The target is regulator of G-protein signaling 4-like, from Gnathostomata.

Target sequence: MLLHPYGQRAFRAFLESEFSEENLDFWMACEDYRKLRGCDKLQDNARKIYDQYVTIQAPKEVNLDSQTRDVTNRNILLPTRSCFEQAQRRIFGLMEKDSYPRFLRSPVYQALVQPNGQDPNGAM

Starting design, an 85-residue minibinder: DDEEDEEEEEERRKELLKFMFPNLKRLRKNVKKNGINEKQAKALAIFALFFKFLMREVDNSEMKPEMEDLADEIEKLLDEFEKKQ

Computed backbone of the complex, before any changes:
Amino acid sequence: MLLHPYGQRAFRAFLESEFSEENLDFWMACEDYRKLRGCDKLQDNARKIYDQYVTIQAPKEVNLDSQTRDVTNRNILLPTRSCFEQAQRRIFGLMEKDSYPRFLRSPVYQALVQPNGQDPNGAM
Amino acid sequence: DDEEDEEEEEERRKELLKFMFPNLKRLRKNVKKNGINEKQAKALAIFALFFKFLMREVDNSEMKPEMEDLADEIEKLLDEFEKKQ
């Protein structure tokens, strides 16, 4: 199932303001990878994700702990559908523990949950 | 093959979903009654997106159809808002 496009764009913009939009991009790429069919497609697509997000100095390097990086480095040698499962969970965990609580404290969310729905500041 | 760390994370996510569900229901009701502006739509979309993230990360063994229906209804409201832009 595809996530709602408006929600993706809004969340990505929020993450950009925190300099962490690569986390959502990586998570979604891993989701698409997990749904691939055919073993030949797994190897090429795993390499693309690894080069973009996982390798040291990748253009959109995500913050993996050393254990998760080691697991992913081993998995890339012969990628299966679960190649990025641990990395994807780690990155989701970062968003769940850091980005989401910050969103709940943001003016934009607080304006949404206020009684009467008023937003006196108009802040984004 | 039981991975207890992953099982504990999944249980924590289930508890988070149970916390989010009443809040999202209240937001859906408020939006239907009072409408929504762009800032509120962004916030609602982010909240609903994360709700759906969590629903996809857990096994559905205890997920209720009500949570799925709520997520679908919120997406419909966001579709209607986006088309009016």

All structures and binding effects here are computed predictions, and none has been measured in an experiment.

Problem: Lys42, in the binder's second helix, rests against the target's Ala10. Does K42L cost us anything in predicted binding?

Solution: Yes, the mutant fares worse, and the starting design remains our reference. No reliable bound structure emerges, so contacts cannot tell us why leucine falls short here.

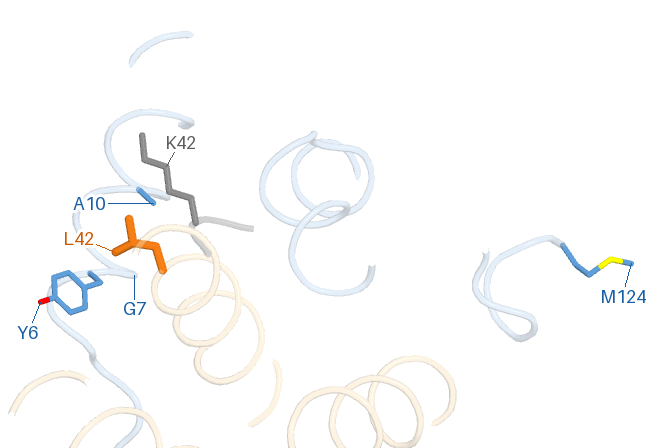
K42L near the target's Tyr6, Gly7 and Ala10, with the old side chain gray, the new one orange and target residues blue. These views use one predicted model apiece and draw its polar contacts as dashes; the text counts only contacts that most of the models share.

Problem: On the same helix, Phe53 sits among the target's Leu3, Leu24, Trp27 and Phe92. Would F53R be worth keeping?

Solution: No, predicted binding declines sharply, and the complex can no longer be modelled with confidence. Those target residues form an oily pocket, and burying arginine there probably strips water from its charge without adequate compensation.

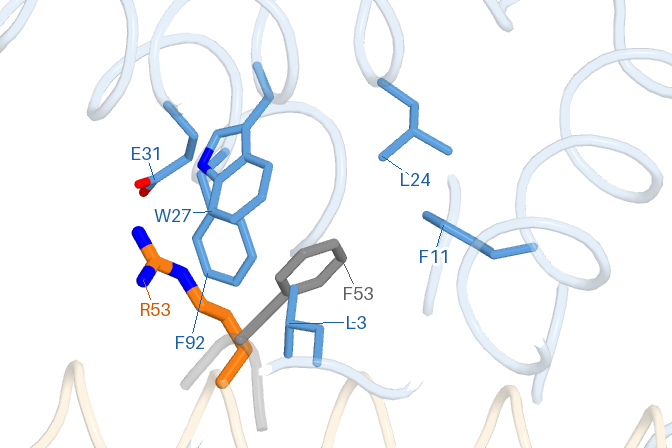
F53R with the target's Leu3, Leu24, Trp27 and Phe92.

Problem: One helical turn along, the binder's Glu57 touches the target's Phe92. With E57M, would the binder hold on more firmly?

Solution: Yes, more firmly in the prediction, and this mutant becomes the reference. Met57 keeps Phe92 and also reaches the target's Trp27. A flexible, nonpolar side chain likely suits these aromatic rings better than a carboxylate does. Elsewhere, the binder's Arg56 settles against Trp27, and its Glu6 and Glu9 form salt bridges with the target's Arg89.

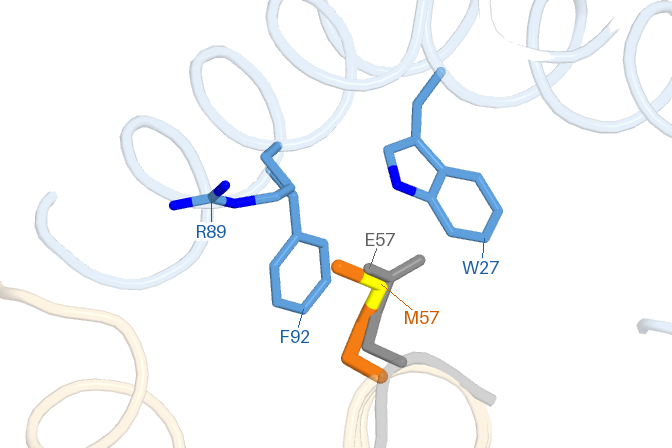
E57M with the target's Trp27, Arg89 and Phe92.

Problem: Near the start of the second helix, the binder's Gln40 lies against the target's Leu112. Should we consider Q40F a downgrade from the reference?

Solution: Yes, a predicted downgrade. Phe40 still touches Leu112 but finds no new partner, while more distant contacts disappear, including that of the binder's Met57 with the target's Trp27. The bulky ring may shift how the helix sits.

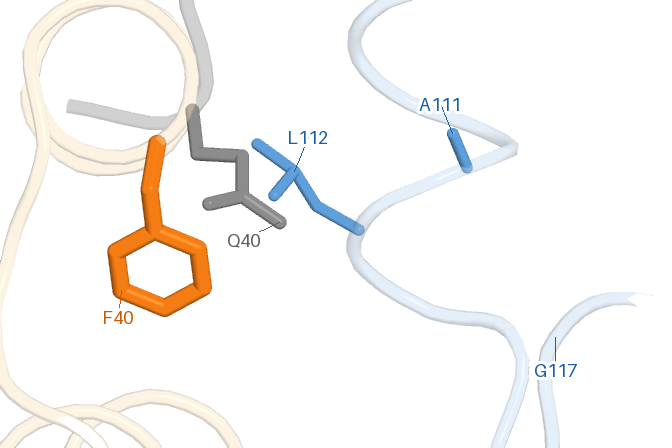
Q40F with the target's Ala111 and Leu112.

Problem: Midway along that helix, Leu49 nestles against the target's Leu3, Gly7, Gln8 and Phe11. Could L49I cost the binder some of its grip?

Solution: Yes, the modelled grip loosens. Ile49 has the same neighbors, so contacts alone don't explain it. Isoleucine branches right beside the backbone, which may make it a poorer fit in this spot and a little less comfortable in a helix.

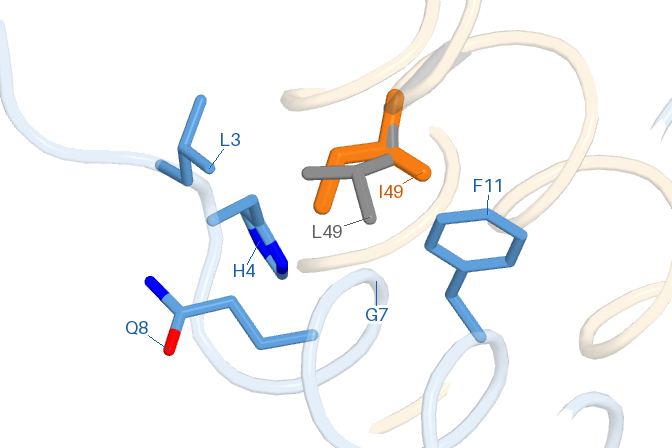
L49I with the target's Leu3, Gly7, Gln8 and Phe11.

Problem: Phe19, in the binder's first helix, has no lasting contact with the target. Is F19Y likely to harm binding?

Solution: No, it is predicted to be neutral, and the reference stands. Tyr19 makes no consistent contact either, which probably explains why the added hydroxyl matters so little. The salt bridge from the binder's Glu9 to the target's Arg89 drops out without evident cost.

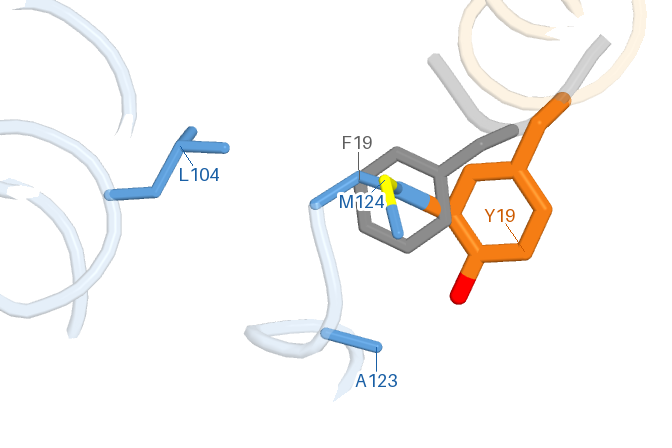
F19Y with the target's Leu104, Ala123 and Met124.

Problem: Back in the second helix, the binder's Phe47 leans on the target's Leu104 and Tyr109. Does F47Y cost us any binding?

Solution: No, it brings a large predicted gain and joins E57M in the reference. Tyr47 keeps both partners and adds the target's Tyr100 and Phe103. The slightly longer side chain seems to fit this aromatic patch more fully, though no hydrogen bond from its hydroxyl is evident. Farther away, the binder's Glu75 gains a backbone hydrogen bond to the target's His4, and its Met57 meets the target's Arg89, while its Glu6 loses that arginine.

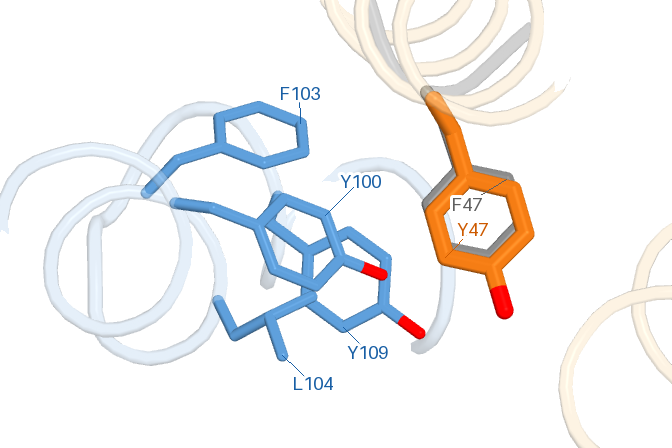
F47Y with the target's Tyr100, Phe103, Leu104 and Tyr109.

Problem: The binder's Phe53 now touches the target's Leu3, Phe11, Leu24, Trp27 and Phe92. If we adopted F53L, would it be worth keeping?

Solution: Yes, computed binding improves, and the edit is carried forward. Leu53 retains Leu3, Trp27 and Phe92 but gives up Phe11 and Leu24. The binder's Leu16 also meets the target's Tyr100, while its Ala41 and Lys42 leave the target's Tyr6 and Ala10. Perhaps a nonpolar side chain without the rigid ring lets the helix seat more comfortably.

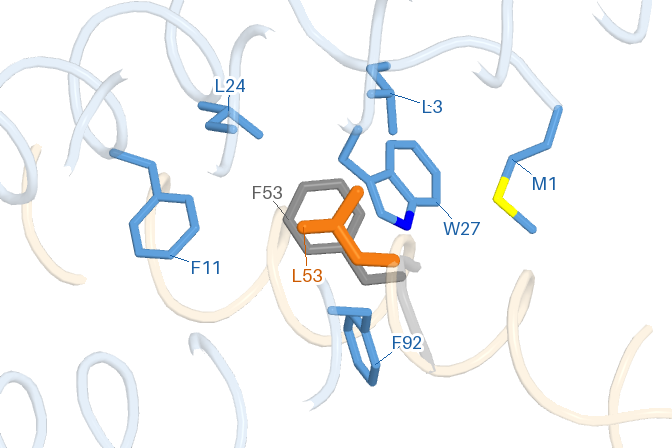
F53L with the target's Leu3, Phe11, Leu24, Trp27 and Phe92.

Problem: Ile46, in the binder's second helix, fits against the target's Ala10, Phe11 and Phe103. Would I46A give a firmer hold?

Solution: No, the predicted hold is far weaker, with no trustworthy bound arrangement. Alanine's lone methyl group probably leaves a hollow where isoleucine fills the space by the target's rings.

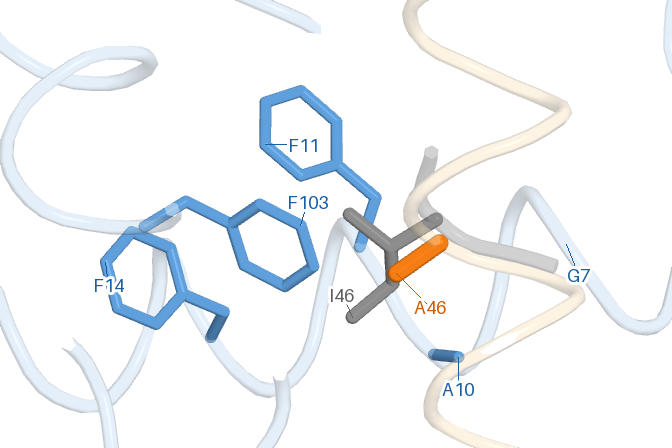
I46A with the target's Ala10, Phe11 and Phe103.

Problem: The binder's Leu49 still contacts the target's Leu3, Gly7, Gln8 and Phe11. Is the L49F mutant a step down from the reference?

Solution: No, it is essentially a lateral move in the prediction, so leucine stays. Phe49 keeps those partners and extends to the target's Leu24. The site apparently has room for a ring, which suggests that isoleucine's earlier trouble lies in shape rather than size.

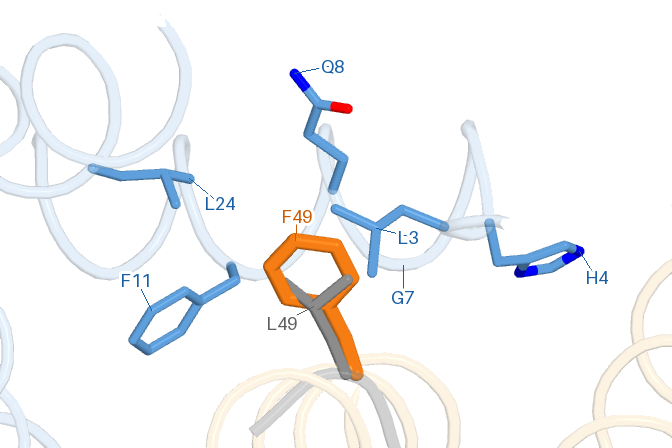
L49F with the target's Leu3, Gly7, Gln8, Phe11 and Leu24.

Problem: In the current reference, the binder's Lys42 touches the target's Val108 instead of Ala10. Could K42L loosen the grip in this setting?

Solution: No, the predicted grip stays about as before, and we keep lysine. Leu42 contacts both Ala10 and Val108. The same edit hurts the starting design, so the improved interface may now tolerate it, but in neither setting does leucine help.

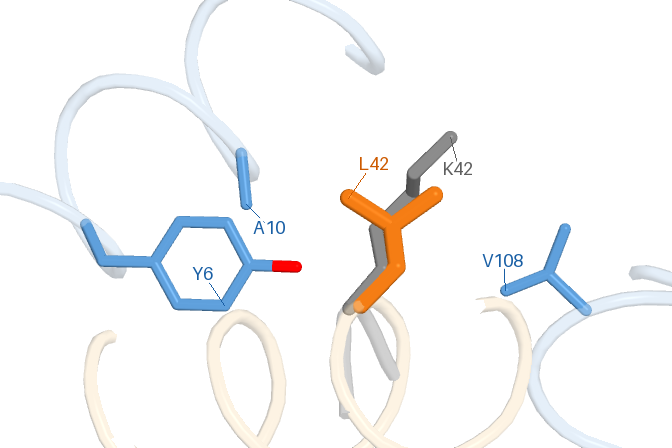
K42L with the target's Tyr6, Ala10 and Val108.

Problem: The binder's Leu53 is cradled by the target's Leu3, Trp27 and Phe92. Is L53M likely to be harmful?

Solution: No, it is computed to be neutral, and Leu53 stays. Met53 additionally reaches the target's Phe11, Leu24 and Met95, and the binder's Glu10 pairs with the target's Arg89. Both leucine and methionine seem to satisfy this oily pocket, and touching more of it brings no clear reward.

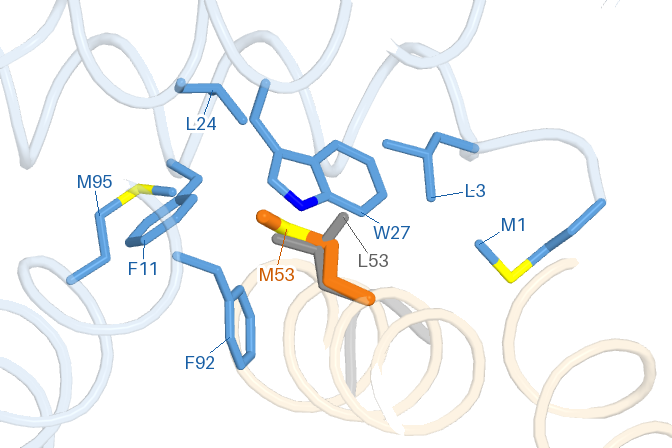
L53M with the target's Leu3, Phe11, Leu24, Trp27, Phe92 and Met95.

Problem: We return to the binder's Leu49, set against the target's Leu3, Gly7, Gln8 and Phe11. Does L49R come at a cost to binding?

Solution: Yes, a heavy predicted cost, and the mutant has no dependable docked structure. Since phenylalanine fits here, bulk alone is an unlikely cause. More probably, arginine's charge is out of place on this largely nonpolar surface.

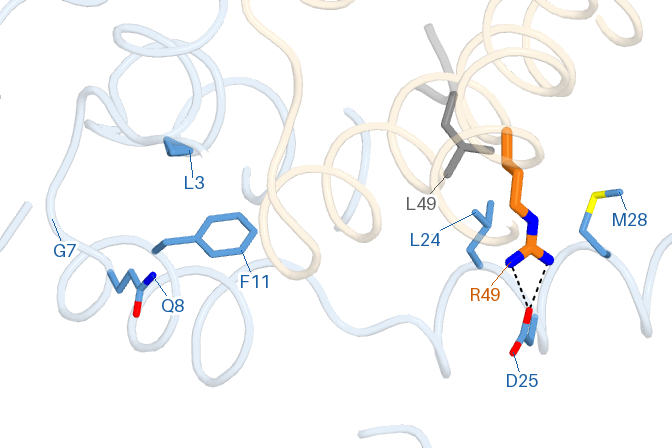
L49R with the target's Leu3, Gly7, Gln8, Phe11 and Leu24.

Problem: The binder's Gln40 now hydrogen-bonds to the backbone of the target's Ala111 as well as touching Leu112. Would Q40E be worth adopting?

Solution: Not especially, as predicted binding barely changes, and glutamine stays. Glu40 keeps the Leu112 contact but loses the hydrogen bond, as a carboxylate has no hydrogen to donate. That bond seems to be worth little, and a similarly shaped polar residue is tolerated where phenylalanine fares poorly.

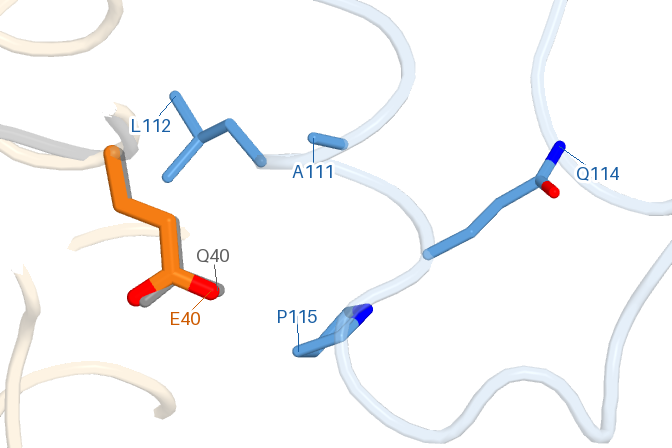
Q40E with the target's Ala111 and Leu112.

Problem: The binder's Met57 lies across the target's Trp27, Arg89 and Phe92. With M57Q, would the binder hold the target more firmly?

Solution: No, less firmly in the model. Gln57 keeps only Phe92, just like the original glutamate. The binder's Arg56 and Leu16 also lose the target's Trp27 and Tyr100, respectively, although its Ala41 and Lys42 regain their old partners. Since uncharged glutamine also falls short, methionine's advantage probably comes from nonpolar packing and not simply from removing a charge.

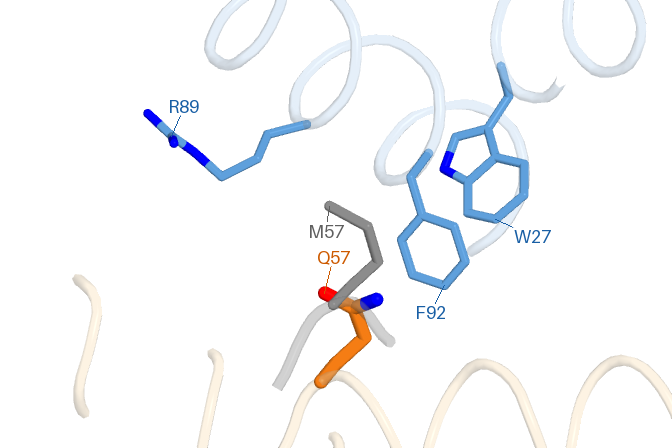
M57Q with the target's Trp27, Arg89 and Phe92.

Problem: Met20, in the binder's first helix, rests on the target's Tyr100. Should M20F count as a downgrade?

Solution: Yes, it is predicted to be worse, and methionine stays. Phe20 still touches Tyr100, but the binder's Leu16 no longer does. The stiff ring may crowd a spot that flexible methionine shares with its neighbor.

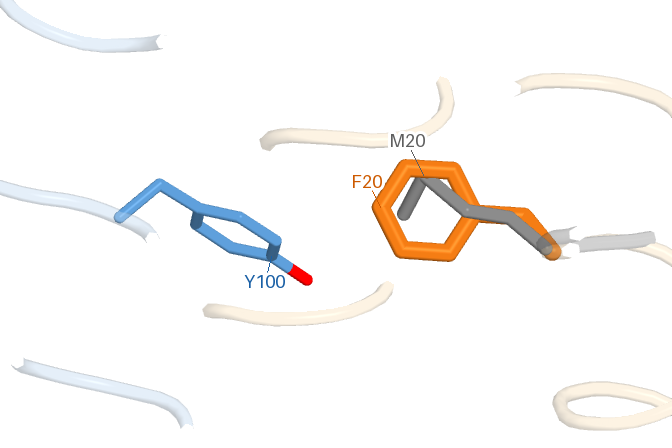
M20F with the target's Tyr100.

The best design overall carries E57M, F47Y and F53L. It has a confidently modelled interface and is predicted to bind far better than the starting design.

Final sequence: DDEEDEEEEEERRKELLKFMFPNLKRLRKNVKKNGINEKQAKALAIYALFFKLLMRMVDNSEMKPEMEDLADEIEKLLDEFEKKQ

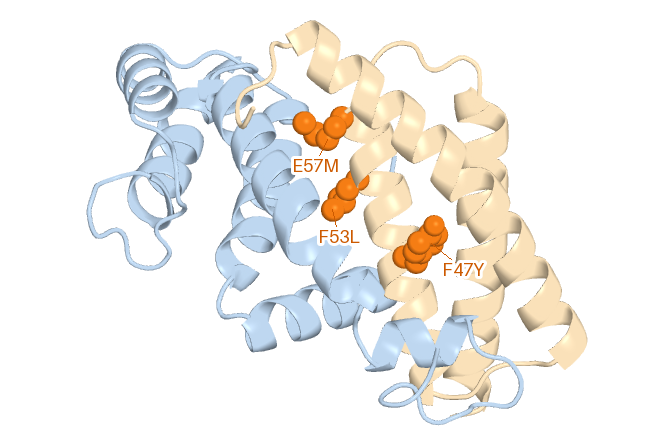
The whole final complex, with the target pale blue, the binder pale orange and the side chains that differ from the start shown as orange spheres.

For this target, the predictions favor a binder whose second helix presents a well-fitted, mostly nonpolar face. On the binder, they favor isoleucine over alanine at 46, against the target's Phe11 and Phe103, and tyrosine at 47, against the target's Tyr100, Phe103, Leu104 and Tyr109. Position 49 takes leucine or phenylalanine. Position 53 does best with leucine or methionine and 57 with methionine, both meeting the target's Trp27 and Phe92.

Around that core, the binder's Phe50 and its salt bridges, such as Arg56 with the target's Glu31, appear in the modelled interface but remain untested. Binder position 40 accepts glutamine or glutamate, and leucine at 42 or tyrosine at 19 offers no gain.

Above all, the predictions argue against arginine at 49 or 53 and against shrinking 46 to alanine. They also disfavor isoleucine at 49, glutamate or glutamine at 57, and phenylalanine at 20 or 40. Across these mutants, a suitable shape and chemistry matter more to predicted binding than how much of the target a side chain touches.